The target was a metal-binding protein from Alphaproteobacteria, possibly a single domain of it, and the binder was a nanobody.

Target sequence: MTAPPITLHVCLGCRAAGDDDADRAGSRLHAALADRLAGRSDIRLSGVDCLSVCKRPVTVALAAPDKWTYVAADAADPDEVAAAAALYASSDDGRVPWRDRPPLLKSGLVACIPPQPETRR

Starting nanobody: QVQLQESGGGLVQPGGSLRLSCAASGSDLSIYSEGWYRQDPGKGRELVALIYSNGGTKYAGSVKGRFTISRDNAKNTVYLEMSSLKPEDTAVYYCNALIKESRYDYGLFWGQGTQVTVSS

Computed backbone of the complex, before any changes:
Amino acid sequence: MTAPPITLHVCLGCRAAGDDDADRAGSRLHAALADRLAGRSDIRLSGVDCLSVCKRPVTVALAAPDKWTYVAADAADPDEVAAAAALYASSDDGRVPWRDRPPLLKSGLVACIPPQPETRR
Amino acid sequence: QVQLQESGGGLVQPGGSLRLSCAASGSDLSIYSEGWYRQDPGKGRELVALIYSNGGTKYAGSVKGRFTISRDNAKNTVYLEMSSLKPEDTAVYYCNALIKESRYDYGLFWGQGTQVTVSS
Repeated sequence: MTAPPITLHVCLGCRAAGDDDADRAGSRLHAALADRLAGRSDIRLSGVDCLSVCKRPVTVALAAPDKWTYVAADAADPDEVAAAAALYASSDDGRVPWRDRPPLLKSGLVACIPPQPETRR
Repeated sequence: QVQLQESGGGLVQPGGSLRLSCAASGSDLSIYSEGWYRQDPGKGRELVALIYSNGGTKYAGSVKGRFTISRDNAKNTVYLEMSSLKPEDTAVYYCNALIKESRYDYGLFWGQGTQVTVSS
């Protein structure tokens, strides 16, 4: 049995300055990530309408069962986001060592949330 | 289970035309967007065209004015009309769709690709 994929959520509704309704920074980032992550079964690329950090576009989140959840903002470079997702996917519990973190998971980090404690059944 | 099936690829002469189709199967699909991507030999996959549920479209600069994306809602099918084809348009063309998977998110689904070859 293969492990379930991690999920990379991208805020589809995030706008940069000058964006119109049809061409938003979040939608552009998602489309570029579809490119970079094509063929990977370990990363599920998700779109969400809003992650509620509208002033720091684009907002992304990395989540998986039994891993820490990261919420990050100011995501602009699809290569950096893809690299962050790959590091997260390869980690045991979602924690990426500080020295390996791209700027997205340092200065861009909004929150990191411990795994939910619901697995004791 | 959502499945996407591309068709319409093939061999065509420069200056020729092709129509690619991408049929989505599954019940009660709520689609955010559909797109066409292509992968050149030796390069990464690139966006060609997107169509959103509200009808808005976006094209790569290299195909603007030559390719048209459209949707037939009755058939759950997206088309890529390609005209004035050039050898550099040779690639495997993939469709994808961003489809509601839960109350809160959309998941990305891919087809298996169709080969387009423009040969002089």

The site spanned a target helix (S27 to D35), a strand (R44 to V48) and nearby loop residues, including L12 and D20 to R24. The nanobody met it with all three CDR loops and part of its framework. Numbering is sequential along each chain and follows no antibody scheme.

All structures and effects described here were computed, not measured in experiments. Each design was built on, and compared with, the best one so far, called the baseline. Mutations were always in the binder.

## Design 1: E101V

E101, in CDR3, formed a salt bridge with target R44. Replacing it with valine was predicted to improve binding, and this design became the baseline.

V101 made no steady contact with the target, so the contacts did not explain the gain. This particular salt bridge appeared dispensable.

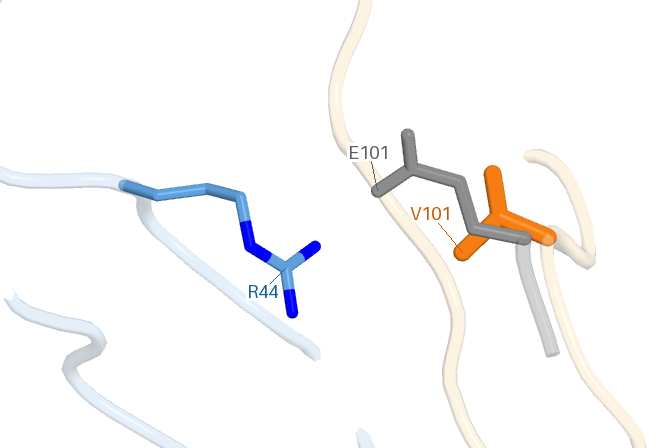
E101V beside target R44, with the old side chain in gray, the new one in orange and target residues in blue. Each close-up shows one of several predicted models, with close polar atoms joined by dashes; the text follows the consensus of the predictions, so the two can differ.

## Design 2: D105I

D105, also in CDR3, formed a salt bridge with target R44 and a hydrogen bond to target S46. With isoleucine there, predicted binding was greatly reduced, and D105 was kept.

The variant could not be placed reliably on the target. A branched, nonpolar side chain may have been a poor match for this polar stretch of strand.

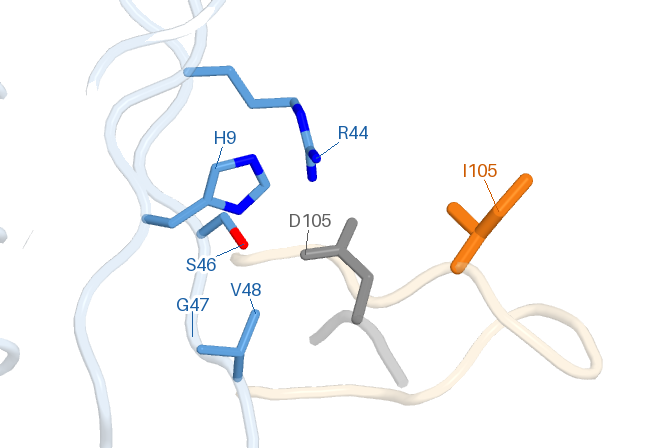
D105I, overlaid on the baseline pose, with target H9, R44, S46, G47 and V48.

## Design 3: K58R

In CDR2, K58 lay against target D23 and formed a salt bridge with it. The arginine variant was expected to be a stronger binder and became the baseline.

R58 kept the salt bridge and also packed against target R28. Binder Y52 gained a hydrogen bond to target D23, while binder L108 lost contact with target H30. Arginine's broad, flat tip probably covered more surface while preserving the charge pairing.

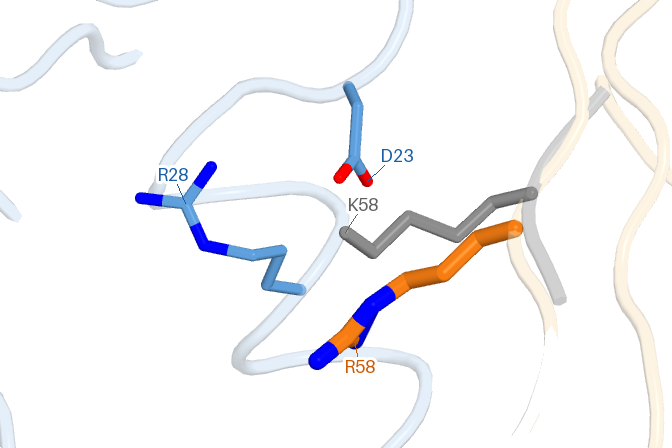
K58R with target D23 and R28.

## Design 4: S33Y+Y52F+G107E

S33 in CDR1 had no steady target contact, and G107 in CDR3 only grazed target R44. Y52 in CDR2 rested on target A22, D23 and S27 and hydrogen-bonded to D23. Together, the mutations were predicted to boost binding, and all three were carried forward.

Y33 packed against target H30 and A31 and hydrogen-bonded to H30, while E107 formed a salt bridge with target R44. F52 stayed on target A22 and D23 without the hydrogen bond. Binder Y32 traded a hydrogen bond to target S27 for one to the A22 backbone and packed against both residues. Filling unused space with larger side chains plausibly helped, but no single mutation could be credited.

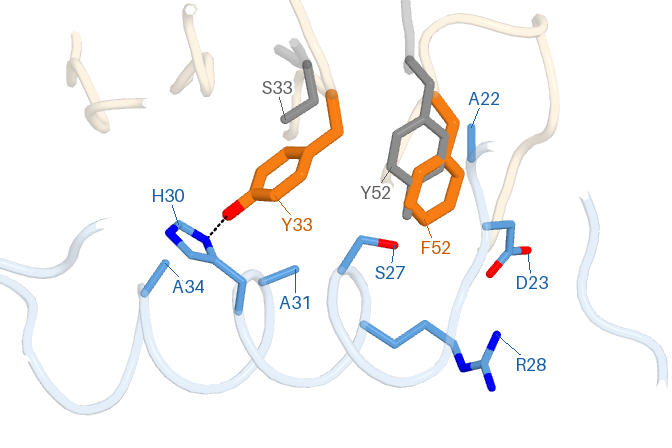
Y52F and S33Y with target A22, D23, S27, R28, H30, A31 and A34.

## Design 5: Y33K

Y33 sat on the target helix at H30 and A31, with a hydrogen bond to H30. Lysine in its place was predicted to impair binding severely, so the baseline stood.

K33 made the same kinds of contact, but binder Y32 lost its packing on target A22 and binder R45 its packing on target D35. A flexible, charged chain probably supported the interface less well than an aromatic ring.

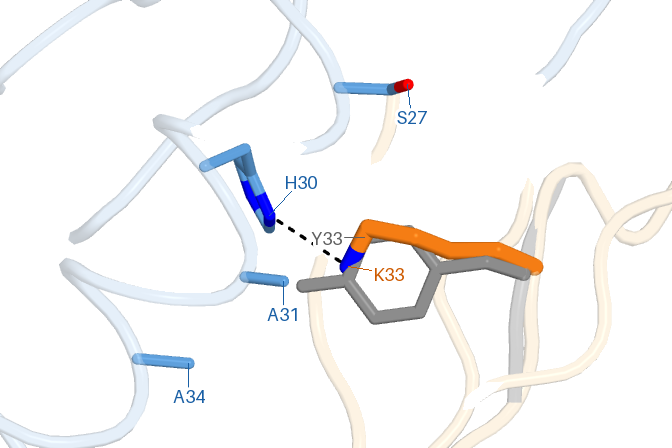
Y33K with target S27, H30, A31 and A34.

## Design 6: L98H

L98, in CDR3, packed against target L12 and H30. The histidine variant was expected to be a much weaker binder and was dropped.

No trustworthy pose emerged. A polar ring likely fitted poorly where leucine had supplied a nonpolar contact.

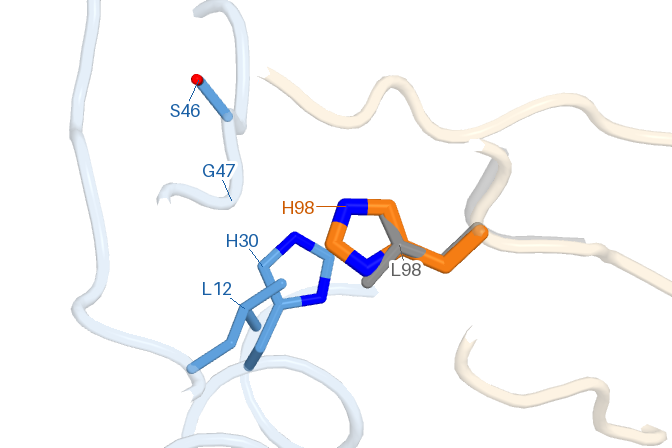
L98H with target L12, H30, S46 and G47.

## Design 7: Y32K+N54Y+N96E

Y32 in CDR1 packed on target L12, A22 and S27 and hydrogen-bonded to the backbone of L12 and A22. N54 in CDR2 hydrogen-bonded to target D20 and touched A22, while N96 in CDR3 brushed target A34. Predicted binding fell sharply, and none of the mutations was kept.

The binding mode was too uncertain to assign contacts. Losing the well-connected Y32 was a plausible cause, though the other mutations may have contributed.

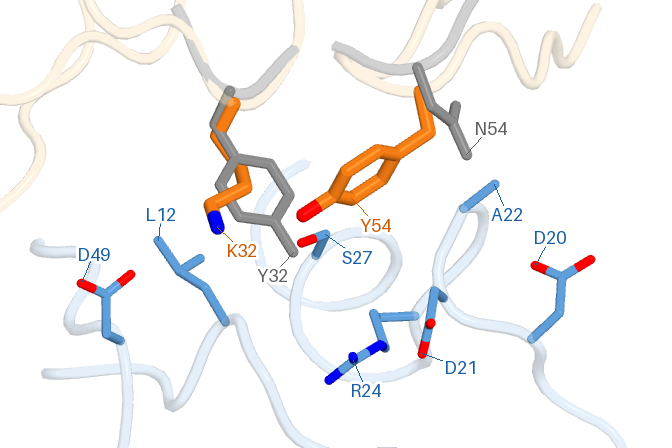
Y32K and N54Y with target L12, D20, D21, A22, R24, S27 and D49.

## Design 8: R58V+N96M+D105Q

R58 paired with target D23 and lay against R28, and N96 had only marginal contact with target A34. D105 bonded to target R44 and S46. The combination was predicted to diminish binding greatly and was discarded.

V58 and M96 had no steady partners, and Q105 only skimmed the target around S46. Binder F52 gained contact with target S27, but binder Y32 came away from A22 and S27. Losing polar contacts at both ends of the site may have loosened the fit, with each mutation's share unresolved.

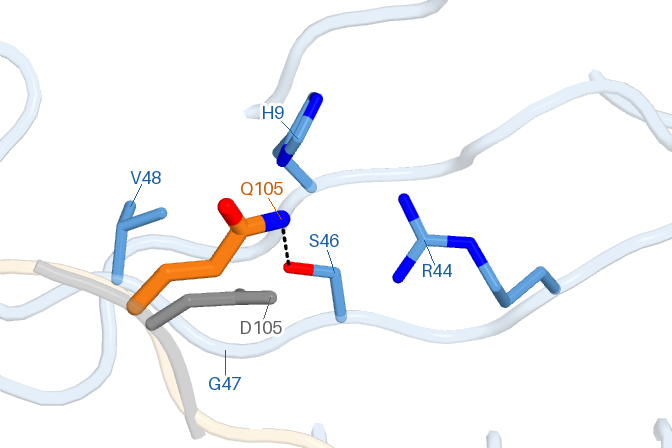
D105Q with target H9, R44, S46, G47 and V48.

## Design 9: Y32T+R58G+Y104F

Y32 lay against target L12, A22 and S27, R58 against target D23 and R28, and Y104 in CDR3 lightly touched target G47 and V48. This design was expected to be a far weaker binder, leaving the baseline in place.

T32 hardly reached target S27, and G58 and F104 made no steady contact. Binder F52 shifted from target A22 toward S27 and R28, binder D105 lost its salt bridge, and binder R45 left target A38. Shrinking two large interface residues at once probably removed too much contact surface.

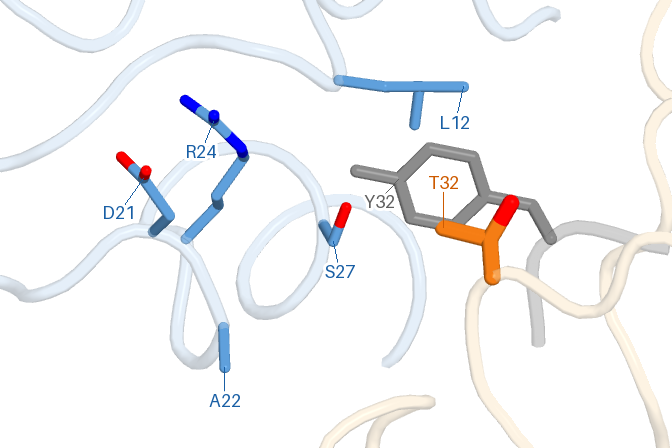
Y32T with target L12, D21, A22, R24 and S27.

## Design 10: D105R

This mutation reversed the charge of D105, the partner of target R44 and S46. Predicted binding was essentially unchanged, and the baseline kept D105.

R105 lost the aspartate's bonds and sat near the like-charged target R44, while binder Y104 gained a backbone-to-backbone hydrogen bond with target D49. That bond may have offset the loss. Given the isoleucine result, polarity seemed to matter more here than a negative charge.

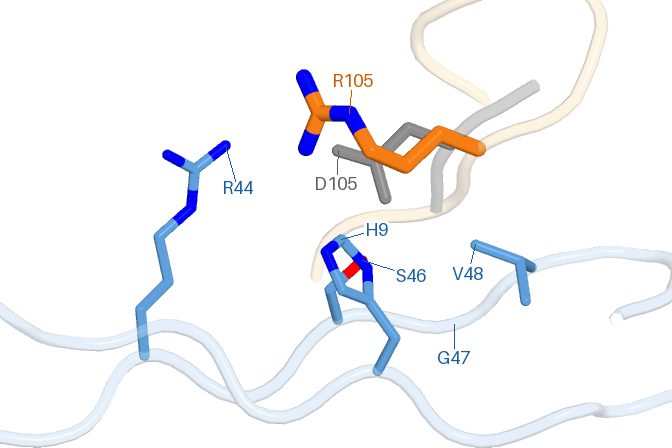
D105R with target H9, R44, S46, G47 and V48.

## Design 11: S53R+R58I+Y104F

S53 in CDR2 grazed target A22, and Y104 grazed target G47 and V48. R58 packed on target D23 and R28, with a salt bridge to D23. These mutations were predicted to impair binding heavily and were not retained.

R53 found no steady partner, and F104 remained peripheral. I58 preserved the packing but could not form the salt bridge. Binder F52 gained target S27, while binder Y32 lost A22 and S27. The result was consistent with a need for positive charge at position 58, without isolating it.

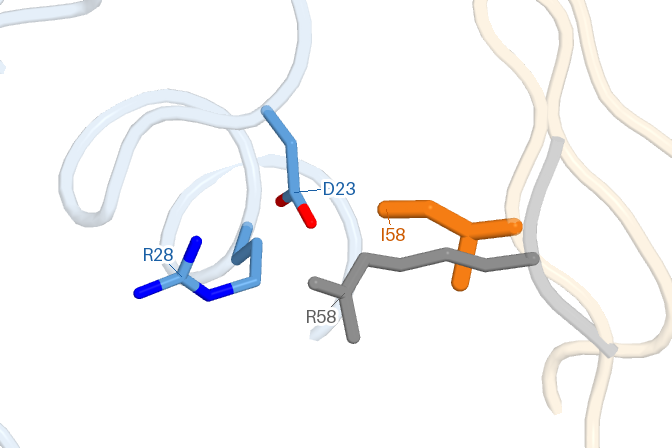
R58I with target D23 and R28.

## Design 12: F52R

F52 rested on target A22 and D23. With arginine there, predicted binding was reduced, and phenylalanine stayed.

R52 and binder N54 both hydrogen-bonded to the backbone of target D21, but R52 came close to the positive target R24. The ring's packing disappeared, as did the contacts of binder Y32 with target A22 and S27. Lost packing and charge repulsion likely outweighed the new bonds.

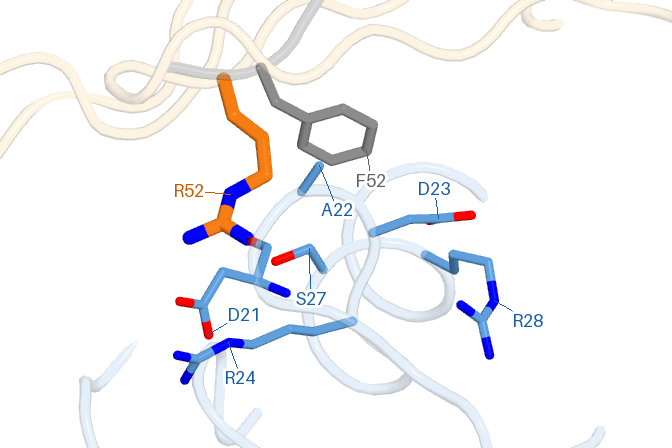
F52R with target D21, A22, D23, R24, S27 and R28.

## Design 13: D105P

Proline replaced D105, which had bonded to target R44 and S46. The variant was expected to be a weaker binder and was set aside.

P105 packed against target S46 without polar bonds, and binder R45 lost contact with target D35. As with isoleucine, a nonpolar residue seemed ill suited here, and proline may also have constrained the loop.

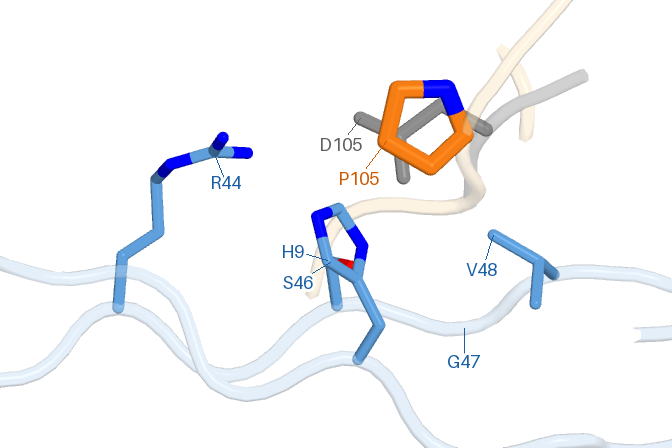
D105P with target H9, R44, S46, G47 and V48.

## Design 14: N54E

N54 hydrogen-bonded to target D20 and packed on A22. Glutamate was predicted to diminish binding, so N54 remained.

E54 made only glancing contact with target D21 and A22. Binder Y32 left target A22 and hydrogen-bonded to S27, and binder K100 lost its salt bridge with target D49. The aspartate-rich target loop probably disfavored another negative charge.

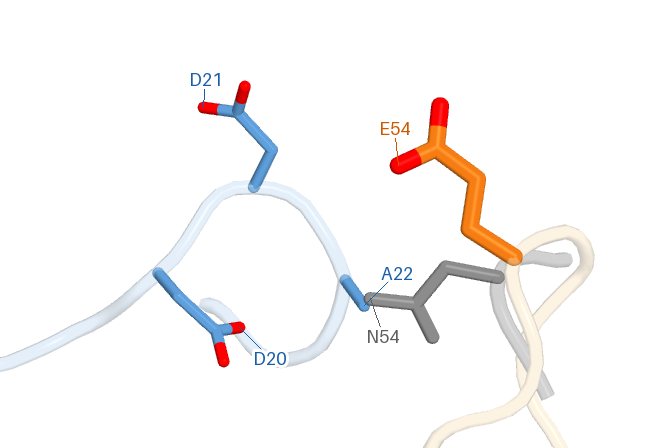
N54E with target D20, D21 and A22.

## Design 15: Y33R+F52L+D105P

Y33 lay on target H30 and A31, F52 lay on target A22 and D23, and D105 bonded to target R44 and S46. Predicted binding was greatly reduced, and the baseline held.

R33 kept the tyrosine's contacts and added a hydrogen bond to the target S27 backbone. L52 touched only target A22, and P105 made little contact. As with Y33K, binder Y32 lost target A22 and binder R45 lost target D35. The drop exceeded that of D105P alone, suggesting a further cost from replacing one or both aromatic rings.

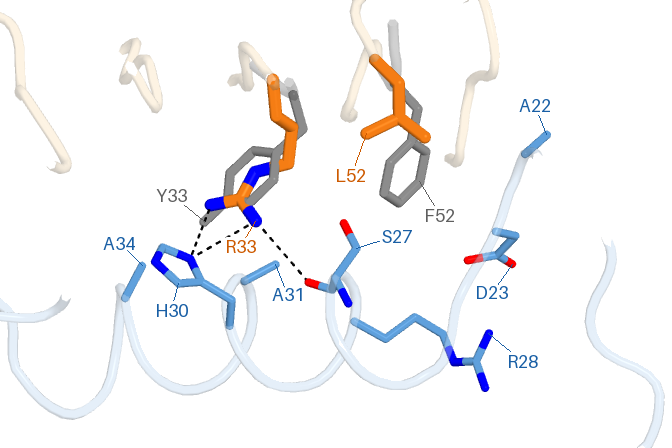
Y33R and F52L with target A22, D23, S27, R28, H30, A31 and A34.

## Design 16: Y32L

Y32 packed on target L12, A22 and S27 and hydrogen-bonded to the backbone of L12 and A22. Leucine was predicted to impair binding and was not adopted.

L32 still packed on target L12 and A22 but lost the hydrogen bonds and the S27 contact. Binder D105 lost its bonds to target R44 and S46, although binder Y104 gained a backbone bond to target D49. Nonpolar bulk apparently replaced only part of what tyrosine provided.

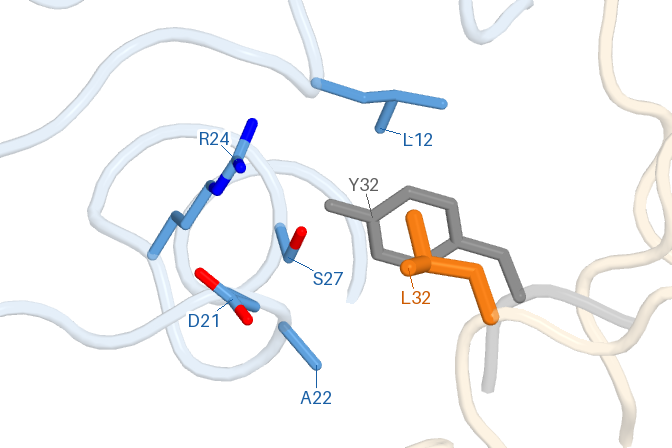
Y32L with target L12, D21, A22, R24 and S27.

## The resulting nanobody

The best overall was design 4, carrying S33Y+Y52F+K58R+E101V+G107E. It was expected to be a far stronger binder than the starting nanobody, and its interface was modelled with confidence.

Final sequence: QVQLQESGGGLVQPGGSLRLSCAASGSDLSIYYEGWYRQDPGKGRELVALIFSNGGTRYAGSVKGRFTISRDNAKNTVYLEMSSLKPEDTAVYYCNALIKVSRYDYELFWGQGTQVTVSS

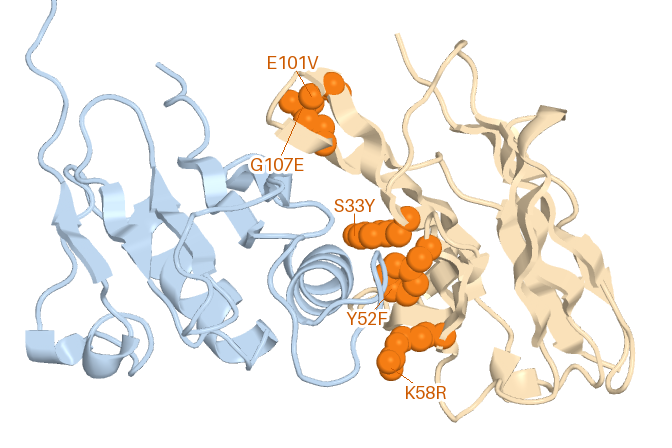
The final complex, with the target in pale blue, the binder in pale orange and side chains that differ from the start as orange spheres.

## What the target wants

The predictions favored aromatic and nonpolar packing in the middle of the site. Single mutations supported binder Y32 against target L12 and A22, Y33 against target H30 and A31, F52 against target A22 and D23, and L98 against target L12 and H30. Binder Y37, R45, L108 and W110 also covered the target helix, and binder Y106 paired with the target G47 backbone, but these were never varied.

Around that core, the predictions favored arginine at binder position 58, facing target D23, and neutral asparagine over glutamate at 54, beside target D20. Binder position 105 accepted aspartate or arginine. Binder E107 paired with target R44, though its benefit was never isolated, and position 101 did not need to.

The changes to avoid, by these predictions, were positive charges in place of the rings at binder positions 33 and 52, smaller residues at 32, histidine at 98, a negative charge at 54, and isoleucine or proline at 105.